# Mutating a nanobody against a Pseudomonas protein-glutamate methylesterase

The target is protein-glutamate methylesterase from Pseudomonas: MVVIGTSSGGLVALREMFGAMPEDFNAPIAITMHIGDRSLLPELLSTASPFPARFAKEGDLLIPGAVLIAPPGSHLLIGNGVVHLGHGAKENYCRPAIDPMFRSAAFSYRERAIAVLLTGELDDGTVGAQAVKSCGGVVVVQDPAEAESPSMPRSALDFFQVDHCLKLRAISPQLSELIRTSSERPNKNVS

The starting nanobody, numbered sequentially rather than by an antibody scheme: QVQLQESGGGLVQAGGSLRLSCAASGTGASIEYGGWYRQAPGKERELVAGINKGGRTNYADSVKSRFTISRDNAKNTVYLQMNSLKPEDTAVYYCAAIIVSPTLEEYWGQGTQVTVSS

Structure prediction before any mutation:
Amino acid sequence: MVVIGTSSGGLVALREMFGAMPEDFNAPIAITMHIGDRSLLPELLSTASPFPARFAKEGDLLIPGAVLIAPPGSHLLIGNGVVHLGHGAKENYCRPAIDPMFRSAAFSYRERAIAVLLTGELDDGTVGAQAVKSCGGVVVVQDPAEAESPSMPRSALDFFQVDHCLKLRAISPQLSELIRTSSERPNKNVS
Amino acid sequence: QVQLQESGGGLVQAGGSLRLSCAASGTGASIEYGGWYRQAPGKERELVAGINKGGRTNYADSVKSRFTISRDNAKNTVYLQMNSLKPEDTAVYYCAAIIVSPTLEEYWGQGTQVTVSS
Repeated sequence: MVVIGTSSGGLVALREMFGAMPEDFNAPIAITMHIGDRSLLPELLSTASPFPARFAKEGDLLIPGAVLIAPPGSHLLIGNGVVHLGHGAKENYCRPAIDPMFRSAAFSYRERAIAVLLTGELDDGTVGAQAVKSCGGVVVVQDPAEAESPSMPRSALDFFQVDHCLKLRAISPQLSELIRTSSERPNKNVS
Repeated sequence: QVQLQESGGGLVQAGGSLRLSCAASGTGASIEYGGWYRQAPGKERELVAGINKGGRTNYADSVKSRFTISRDNAKNTVYLQMNSLKPEDTAVYYCAAIIVSPTLEEYWGQGTQVTVSS
């Protein structure tokens, strides 16, 4: 499963990343971008990629071929292969916030979770990405040198050892490789 | 600084037509995506129609074949032609756009009332 967090500069970064996404990409995708009461992110991504994108609803299935986006005012949480919408307190001054999505993906998907941090301000997503790595998942960050707002990817790089720090155009190919390699690995301590 | 200016709302009888316009102001502004949303009293805001830079469109099922979205790139304007209007089309209509000037950002209009009488 792929979970993506971004904020300032995220529209451009997500458009470019999804424009490079192969049609046979074989994993569920969930996105949290810091948005207010209204957002055009679903419309932008649906025109930029072969995958329909929409705001998540409570109970949505996490299946390949759809892109689910945290809606205004709710955290996107992941459990038992479905989406749960959290209406609790803001985290990192945000709702939706990146950390709750990453943390829930870490607990639910363990080593099958891939967290991606793109351009953004401040440090939302850093602690959640660390949780993904601690649960055996993979963490990818956008190269801060190219990010419109480098603080978010830089925060993760400063906080723990991320697995990949990549230029934006290299992220979608890397995700495809990680998904392919994950499905081919021999059995481990994973049920 | 970019602003969206909506026009063309008003009162119309059922079966009639209206054309909404949404113009993006600002030097060097370019519309990446433009759309129309509506919100009736007591209901959630919903997408009506959208159009991207390349001219690809999408429509809500409830307005397919009756409404047409189009754009004029020279004027940085998005249009919604609404035909065969029904009382259930009564709502505040909002223009929304993703605009490059010079970075890519979202903008929302203040809304225009459309009222369809029987």

All structures here are computer models, and every effect on binding is predicted from them rather than measured.

## 1. Tyr33→Ile

What is the expected affinity change for the nanobody's Tyr33→Ile variant?

A large decrease from the starting design, which is our reference until a variant outperforms it. Tyr33, in CDR1, rests against the target's Glu43. With isoleucine there, the nanobody has no reliably modelled position on the target. A shorter, branched side chain probably cannot replace the broad face of the aromatic ring.

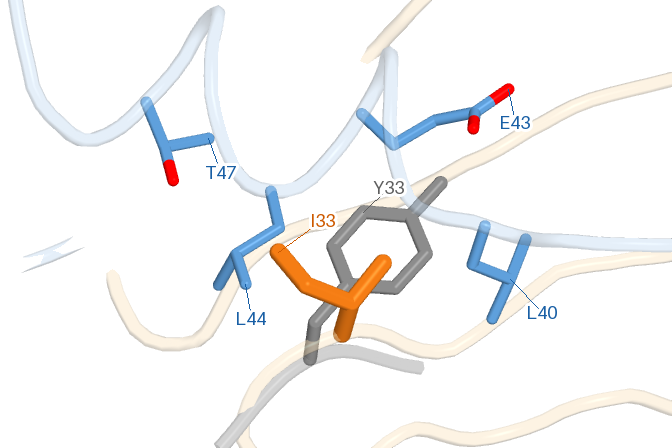
Tyr33→Ile, with the old side chain in gray, the new one in orange, and target residues Leu40, Glu43, Leu44 and Thr47 in blue. Only one of the repeated predictions is pictured each time, with dashes for its possible hydrogen bonds; some don't hold up in repeat predictions, and the text doesn't count them.

## 2. Glu106→Tyr

If we make Glu106→Tyr, do we lose affinity?

Yes, predicted affinity falls sharply. Glu106, in CDR3, lies against the target's Leu11, Ser39 and Leu40 and hydrogen bonds to the Leu40 backbone. The tyrosine variant yields no trustworthy complex, so its contacts are unknown, but a rigid ring may be hard to fit into this space.

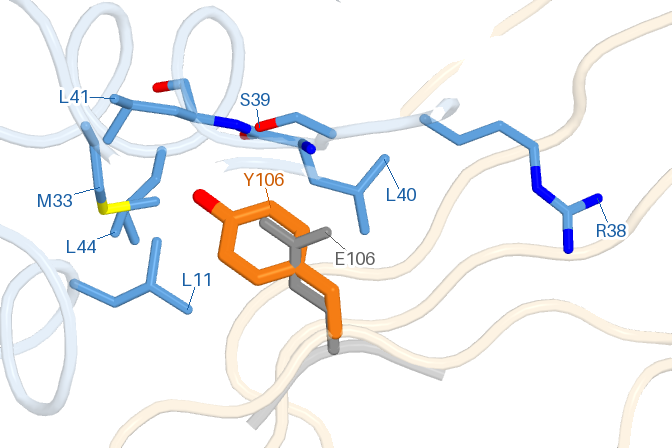
Glu106→Tyr overlaid on the reference pose, near target residues Leu11, Ser39 and Leu40.

## 3. Thr103→Asp

What is the call on Thr103→Asp: keep, cut or indifferent?

Indifferent; predicted binding is about level, and the reference stands. Thr103, in CDR3, has no consistent contact with the target. Aspartate brings a negative charge near the target's Glu148, which is also negative. Any repulsion seems to cost little, perhaps because water screens the charges.

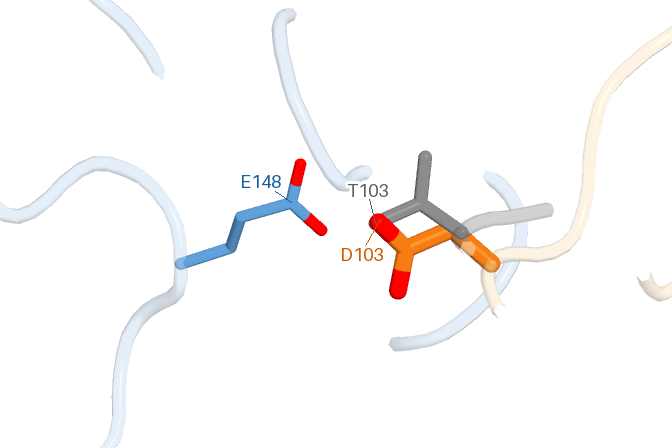
Thr103→Asp shown with target residue Glu148.

## 4. Glu106→Ala

Does Glu106→Ala strengthen or weaken the complex with the target?

It is predicted to weaken it greatly, and no dependable binding arrangement emerges. Alanine's methyl group can neither hydrogen bond to the target's Leu40 backbone nor cover much of Leu11 and Ser39. Crowding is an unlikely cause with so small a residue, which suggests that this position needs to supply contact.

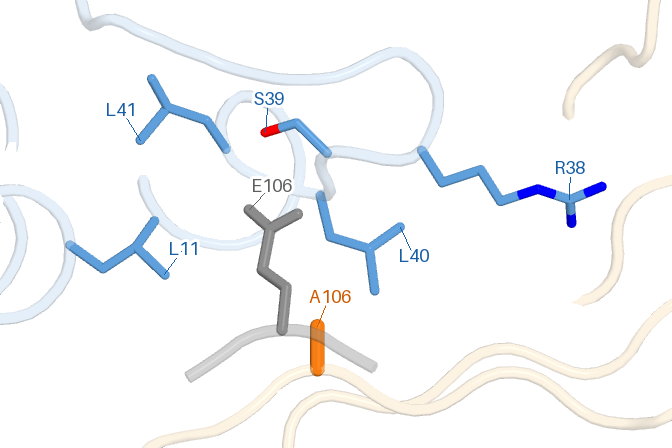
Glu106→Ala beside target residues Leu11, Ser39 and Leu40.

## 5. Tyr33→Val

How is affinity expected to change with Tyr33→Val?

It drops steeply. The ring that lay against the target's Glu43 is gone, and the nanobody's placement becomes uncertain. Valine and isoleucine are both hydrophobic and both fare badly, so tyrosine probably offers something more, such as its reach, flat shape or hydroxyl group.

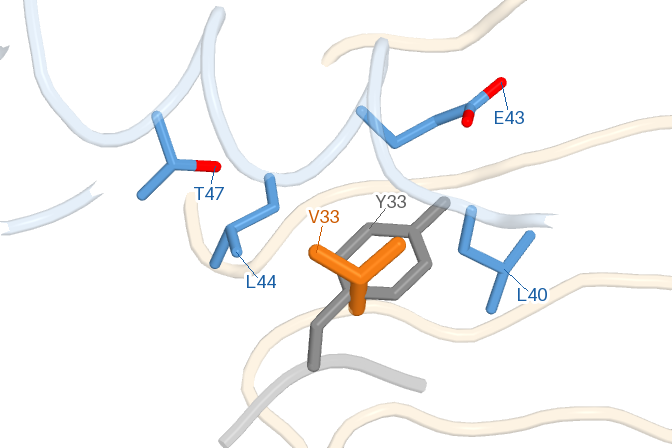
Tyr33→Val with target residues Leu40, Glu43, Leu44 and Thr47.

## 6. Ala29→Leu/Arg56→Lys/Leu104→Met

If we make Ala29→Leu/Arg56→Lys/Leu104→Met, do we lose affinity?

No, we gain predicted affinity, and all three mutations pass into the new reference. In CDR2, Arg56 has no stable partner, whereas Lys56 hydrogen bonds to the backbone of the target's Ser46 and Ser49 and leans on Thr47. Lysine's ammonium group is well suited to backbone carbonyls.

In CDR3, Met104 touches the target's Leu11 and Val12 just as leucine does. Position 29, in CDR1, makes no lasting contact with either side chain. The lysine's new bonds are a plausible source of the gain, but no single mutation can take the credit when all arrive together.

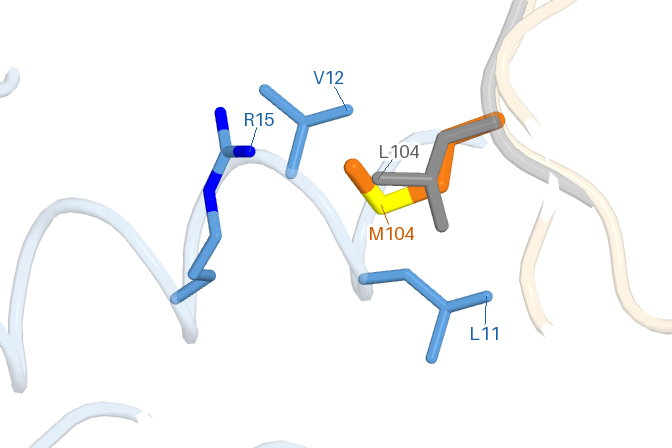
The Leu104→Met mutation beside target residues Leu11, Val12 and Arg15.

## 7. Glu32→Trp/Asn52→Gln/Ala97→Ile

Keep, cut or indifferent: which fits Glu32→Trp/Asn52→Gln/Ala97→Ile?

Cut; computed binding is far worse, with no convincing fit to the target. In the reference, Glu32 of CDR1 forms a salt bridge with the target's Arg15, Asn52 of CDR2 hydrogen bonds to the target's Thr47 backbone, and Ala97 of CDR3 only grazes the target's Leu40. Tryptophan removes the charge, glutamine lengthens the reach of the amide, and isoleucine adds bulk. Any of these could be responsible.

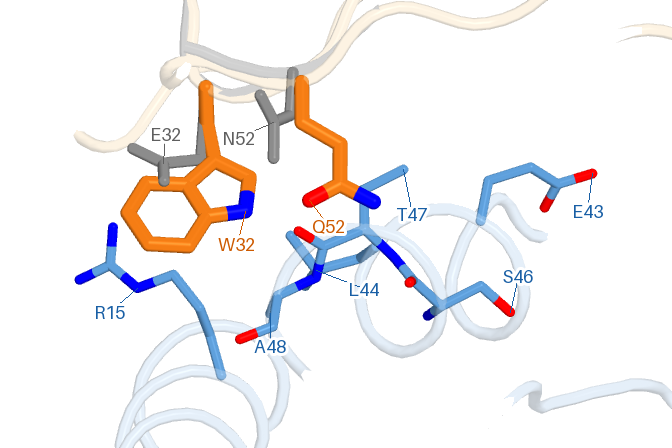
Glu32→Trp/Asn52→Gln overlaid on the reference pose, with target residues including Arg15 and Thr47.

## 8. Tyr33→Arg/Ala96→Pro/Ile98→Phe

Does Tyr33→Arg/Ala96→Pro/Ile98→Phe strengthen or weaken the complex?

It weakens the modelled complex severely, leaving the binding geometry unresolved. The reference's Tyr33 covers the target's Glu43 and Thr47. In CDR3, Ala96 meets the target's Leu40, and Ile98 meets both Leu40 and Leu44.

Arginine might seem a natural partner for Glu43, but it does not rescue this combination. Loss of the tyrosine ring, backbone strain from proline and crowding by phenylalanine are all possible causes.

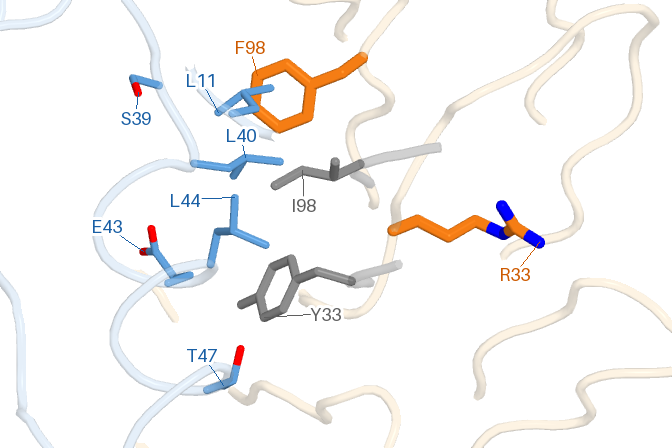
Tyr33→Arg/Ile98→Phe overlaid on the reference pose, near target residues Leu40, Glu43, Leu44 and Thr47.

## 9. Glu106→Leu

What affinity change should we expect from Glu106→Leu?

A large decrease, and the variant cannot be placed on the target with any certainty. Leucine looks compatible with the target's Leu11 and Leu40, but it gives up glutamate's hydrogen bond to the Leu40 backbone. In this design it apparently offers no packing good enough to compensate.

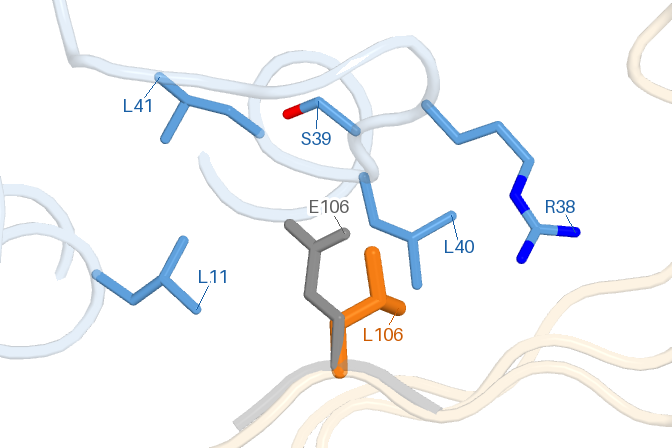
Glu106→Leu overlaid on the reference pose, beside target residues Leu11, Ser39 and Leu40.

## 10. Met104→Ile

Do we lose affinity with Met104→Ile?

Yes, the predicted loss is large. Isoleucine still touches the target's Leu11 and Val12, and it adds Arg15. Over in CDR2, however, Asn52 loses its hydrogen bond to the target's Thr47 backbone, while Lys56 loses its bond to Ser46 and its contact with Thr47. Unlike leucine and methionine, isoleucine branches next to the backbone, which may shift how the whole nanobody sits.

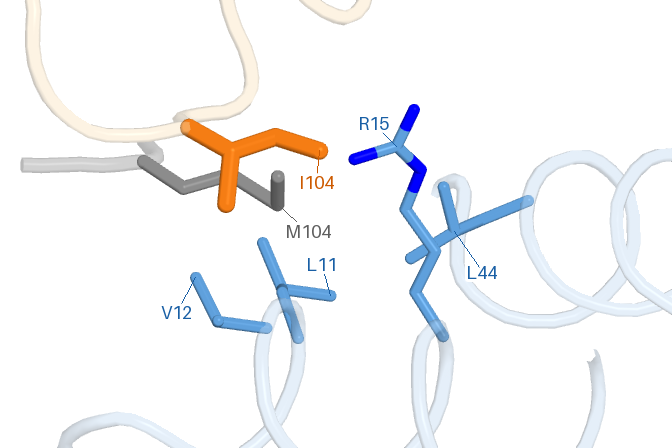
Met104→Ile with target residues Leu11, Val12, Arg15 and Leu44.

## 11. Ile98→Val

Should Ile98→Val be kept or cut, or does it make no difference?

Keep it; predicted binding improves, and this variant becomes the reference. Valine, one carbon smaller, holds on to the target's Leu40 but no longer reaches Leu44. The contacts alone do not explain the gain, though a smaller side chain may sit more comfortably against the target helix.

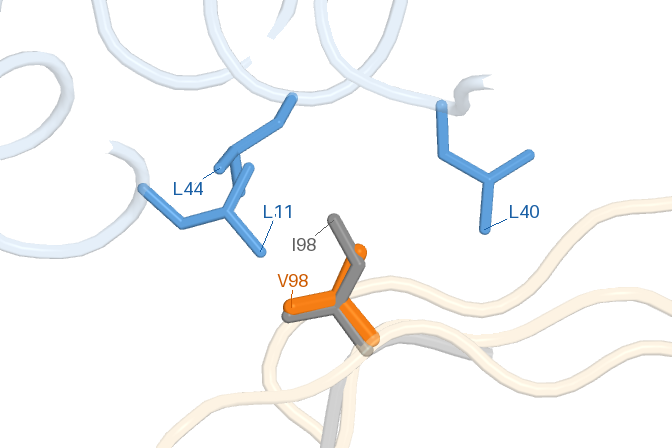
Ile98→Val among target residues Leu11, Leu40 and Leu44.

## 12. Glu105→Gly

Is the complex stronger or weaker with Glu105→Gly?

Much weaker, according to the prediction. Glu105, in CDR3, merely brushes the target's Leu11, and glycine makes no persistent contact, so little is lost directly. Elsewhere, the nanobody's Met104 picks up the target's Arg15, and its Lys56 stops resting on the target's Thr47. Glycine's flexibility may loosen CDR3 and disturb the wider interface.

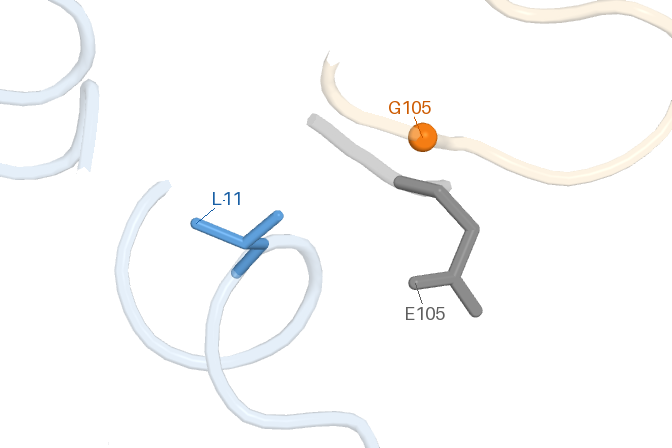
Glu105→Gly shown with target residue Leu11.

## 13. Asn58→Leu

What is the expected affinity change for the Asn58→Leu variant?

A large increase, making this the new reference. Asn58, in CDR2, hardly reaches the target's Thr47, whereas leucine settles against Glu43, Ser46 and Thr47. Those helix residues are polar, but their carbon atoms still offer a surface for a nonpolar side chain. Covering that surface probably accounts for the improvement.

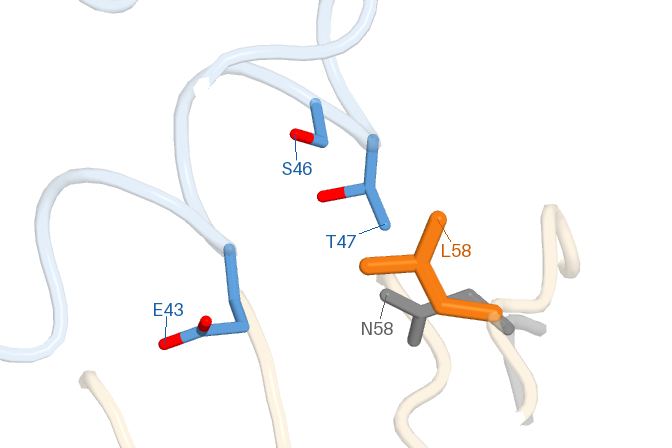
Asn58→Leu beside target residues Glu43, Ser46 and Thr47.

## 14. Glu106→Ile

If we make Glu106→Ile, do we lose affinity?

No, predicted affinity is roughly kept, though without a gain the reference retains glutamate. Isoleucine gives up the hydrogen bond to the target's Leu40 and the contact with Ser39, stays against Leu11 and Leu40, and adds Asp37 and Arg38.

Other nanobody residues adjust. Tyr33 gains contact with the target's Leu40, and Val98 with Leu44. In the framework, Trp108 trades its packing and hydrogen bond with the target's Arg38 for a hydrogen bond to Ser39, and Arg45 is no longer near the like charge of Arg38. Glutamate's hydrogen bond thus seems replaceable when other contacts compensate. Leucine was tried in an earlier reference, so its different result could reflect either shape or the intervening mutations.

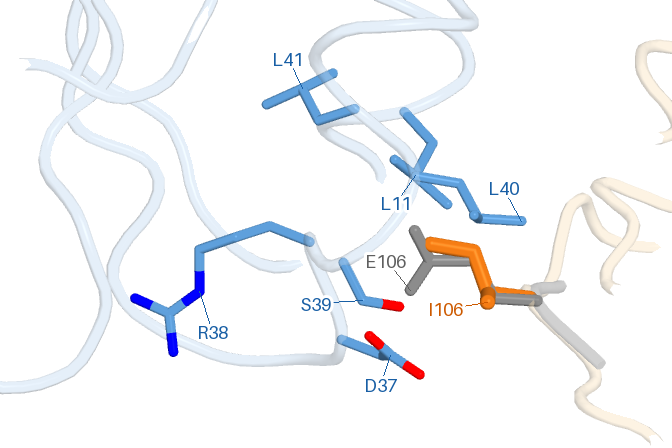
Glu106→Ile with target residues Leu11, Asp37, Arg38, Ser39 and Leu40.

## 15. Glu106→Trp

What is the call on Glu106→Trp: keep, cut or indifferent?

Cut; binding is predicted to worsen greatly, and no credible docked structure results. Glutamate's fit against the target's Leu11, Ser39 and Leu40 is probably impossible for so large a ring system to reproduce. Together with the tyrosine variant, this suggests that the site accommodates aromatic side chains poorly.

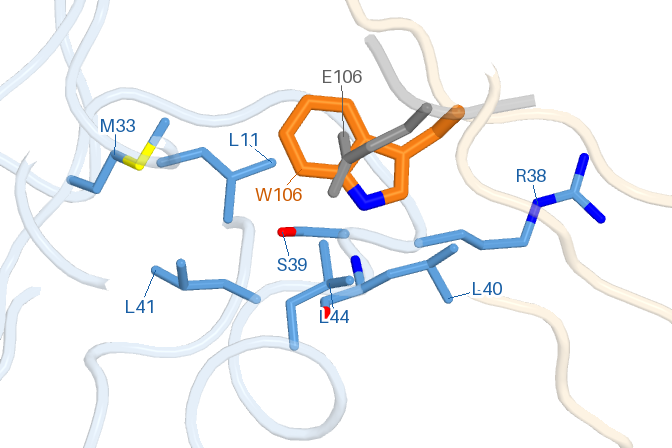
Glu106→Trp overlaid on the reference pose, near target residues Leu11, Met33, Ser39 and Leu40.

## 16. Asn52→Gln/Ala96→Tyr/Glu106→Ser

Does Asn52→Gln/Ala96→Tyr/Glu106→Ser strengthen or weaken the complex?

It is expected to weaken it substantially, and the nanobody's orientation is left in doubt. Glutamine may misalign the hydrogen bond that Asn52 makes to the target's Thr47. Tyrosine may crowd the target's Leu40 where Ala96 fits, and serine may be too short to replace Glu106 at the Leu40 backbone. Their separate effects cannot be told apart, and none is carried forward.

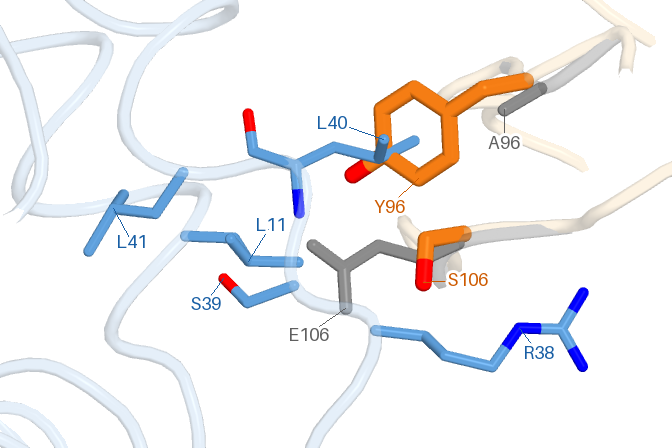
Ala96→Tyr/Glu106→Ser overlaid on the reference pose, with target residues Leu11, Ser39 and Leu40.

## What the target asks of a binder

The best design overall is variant 13, which carries Ala29→Leu/Arg56→Lys/Asn58→Leu/Ile98→Val/Leu104→Met. It is predicted to bind far better than the starting nanobody, and its interface is modelled with confidence.

Its sequence is: QVQLQESGGGLVQAGGSLRLSCAASGTGLSIEYGGWYRQAPGKERELVAGINKGGKTLYADSVKSRFTISRDNAKNTVYLQMNSLKPEDTAVYYCAAVIVSPTMEEYWGQGTQVTVSS

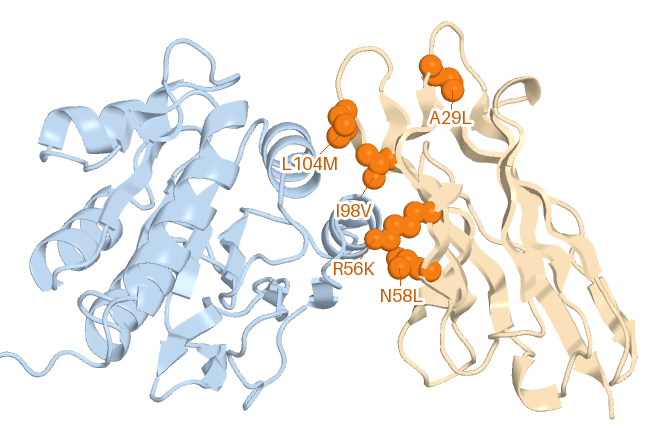
The final complex, with the target in pale blue, the nanobody in pale orange and the side chains that differ from the start as orange spheres.

The predictions favor a binder that closely covers the target helix running from Leu40 to Thr47. Around the target's Leu40, that means small nonpolar residues at nanobody positions 96 and 98, with valine preferred to isoleucine at 98, alongside the framework aromatics Tyr37 and Trp108. Over the target's Glu43 and Thr47, they favor tyrosine at 33 and leucine at 58, the clearest single improvement. The nanobody's Tyr37 also hydrogen bonds to Glu43, while its Asn52 and Lys56 offer polar groups to the target backbone at the end of the helix.

On the neighboring target helix, the favored design sets Met104 against Leu11 and Val12 and pairs the acidic Glu32 with Arg15, although that salt bridge is never tested alone. Nanobody position 106 does well with glutamate, and about equally with isoleucine in the final background.

The predictions argue against isoleucine or valine at 33, isoleucine at 104, glycine at 105, and alanine, leucine or large aromatics at 106. They favor side chains that fill an underused spot while preserving the fit of the rest of the interface.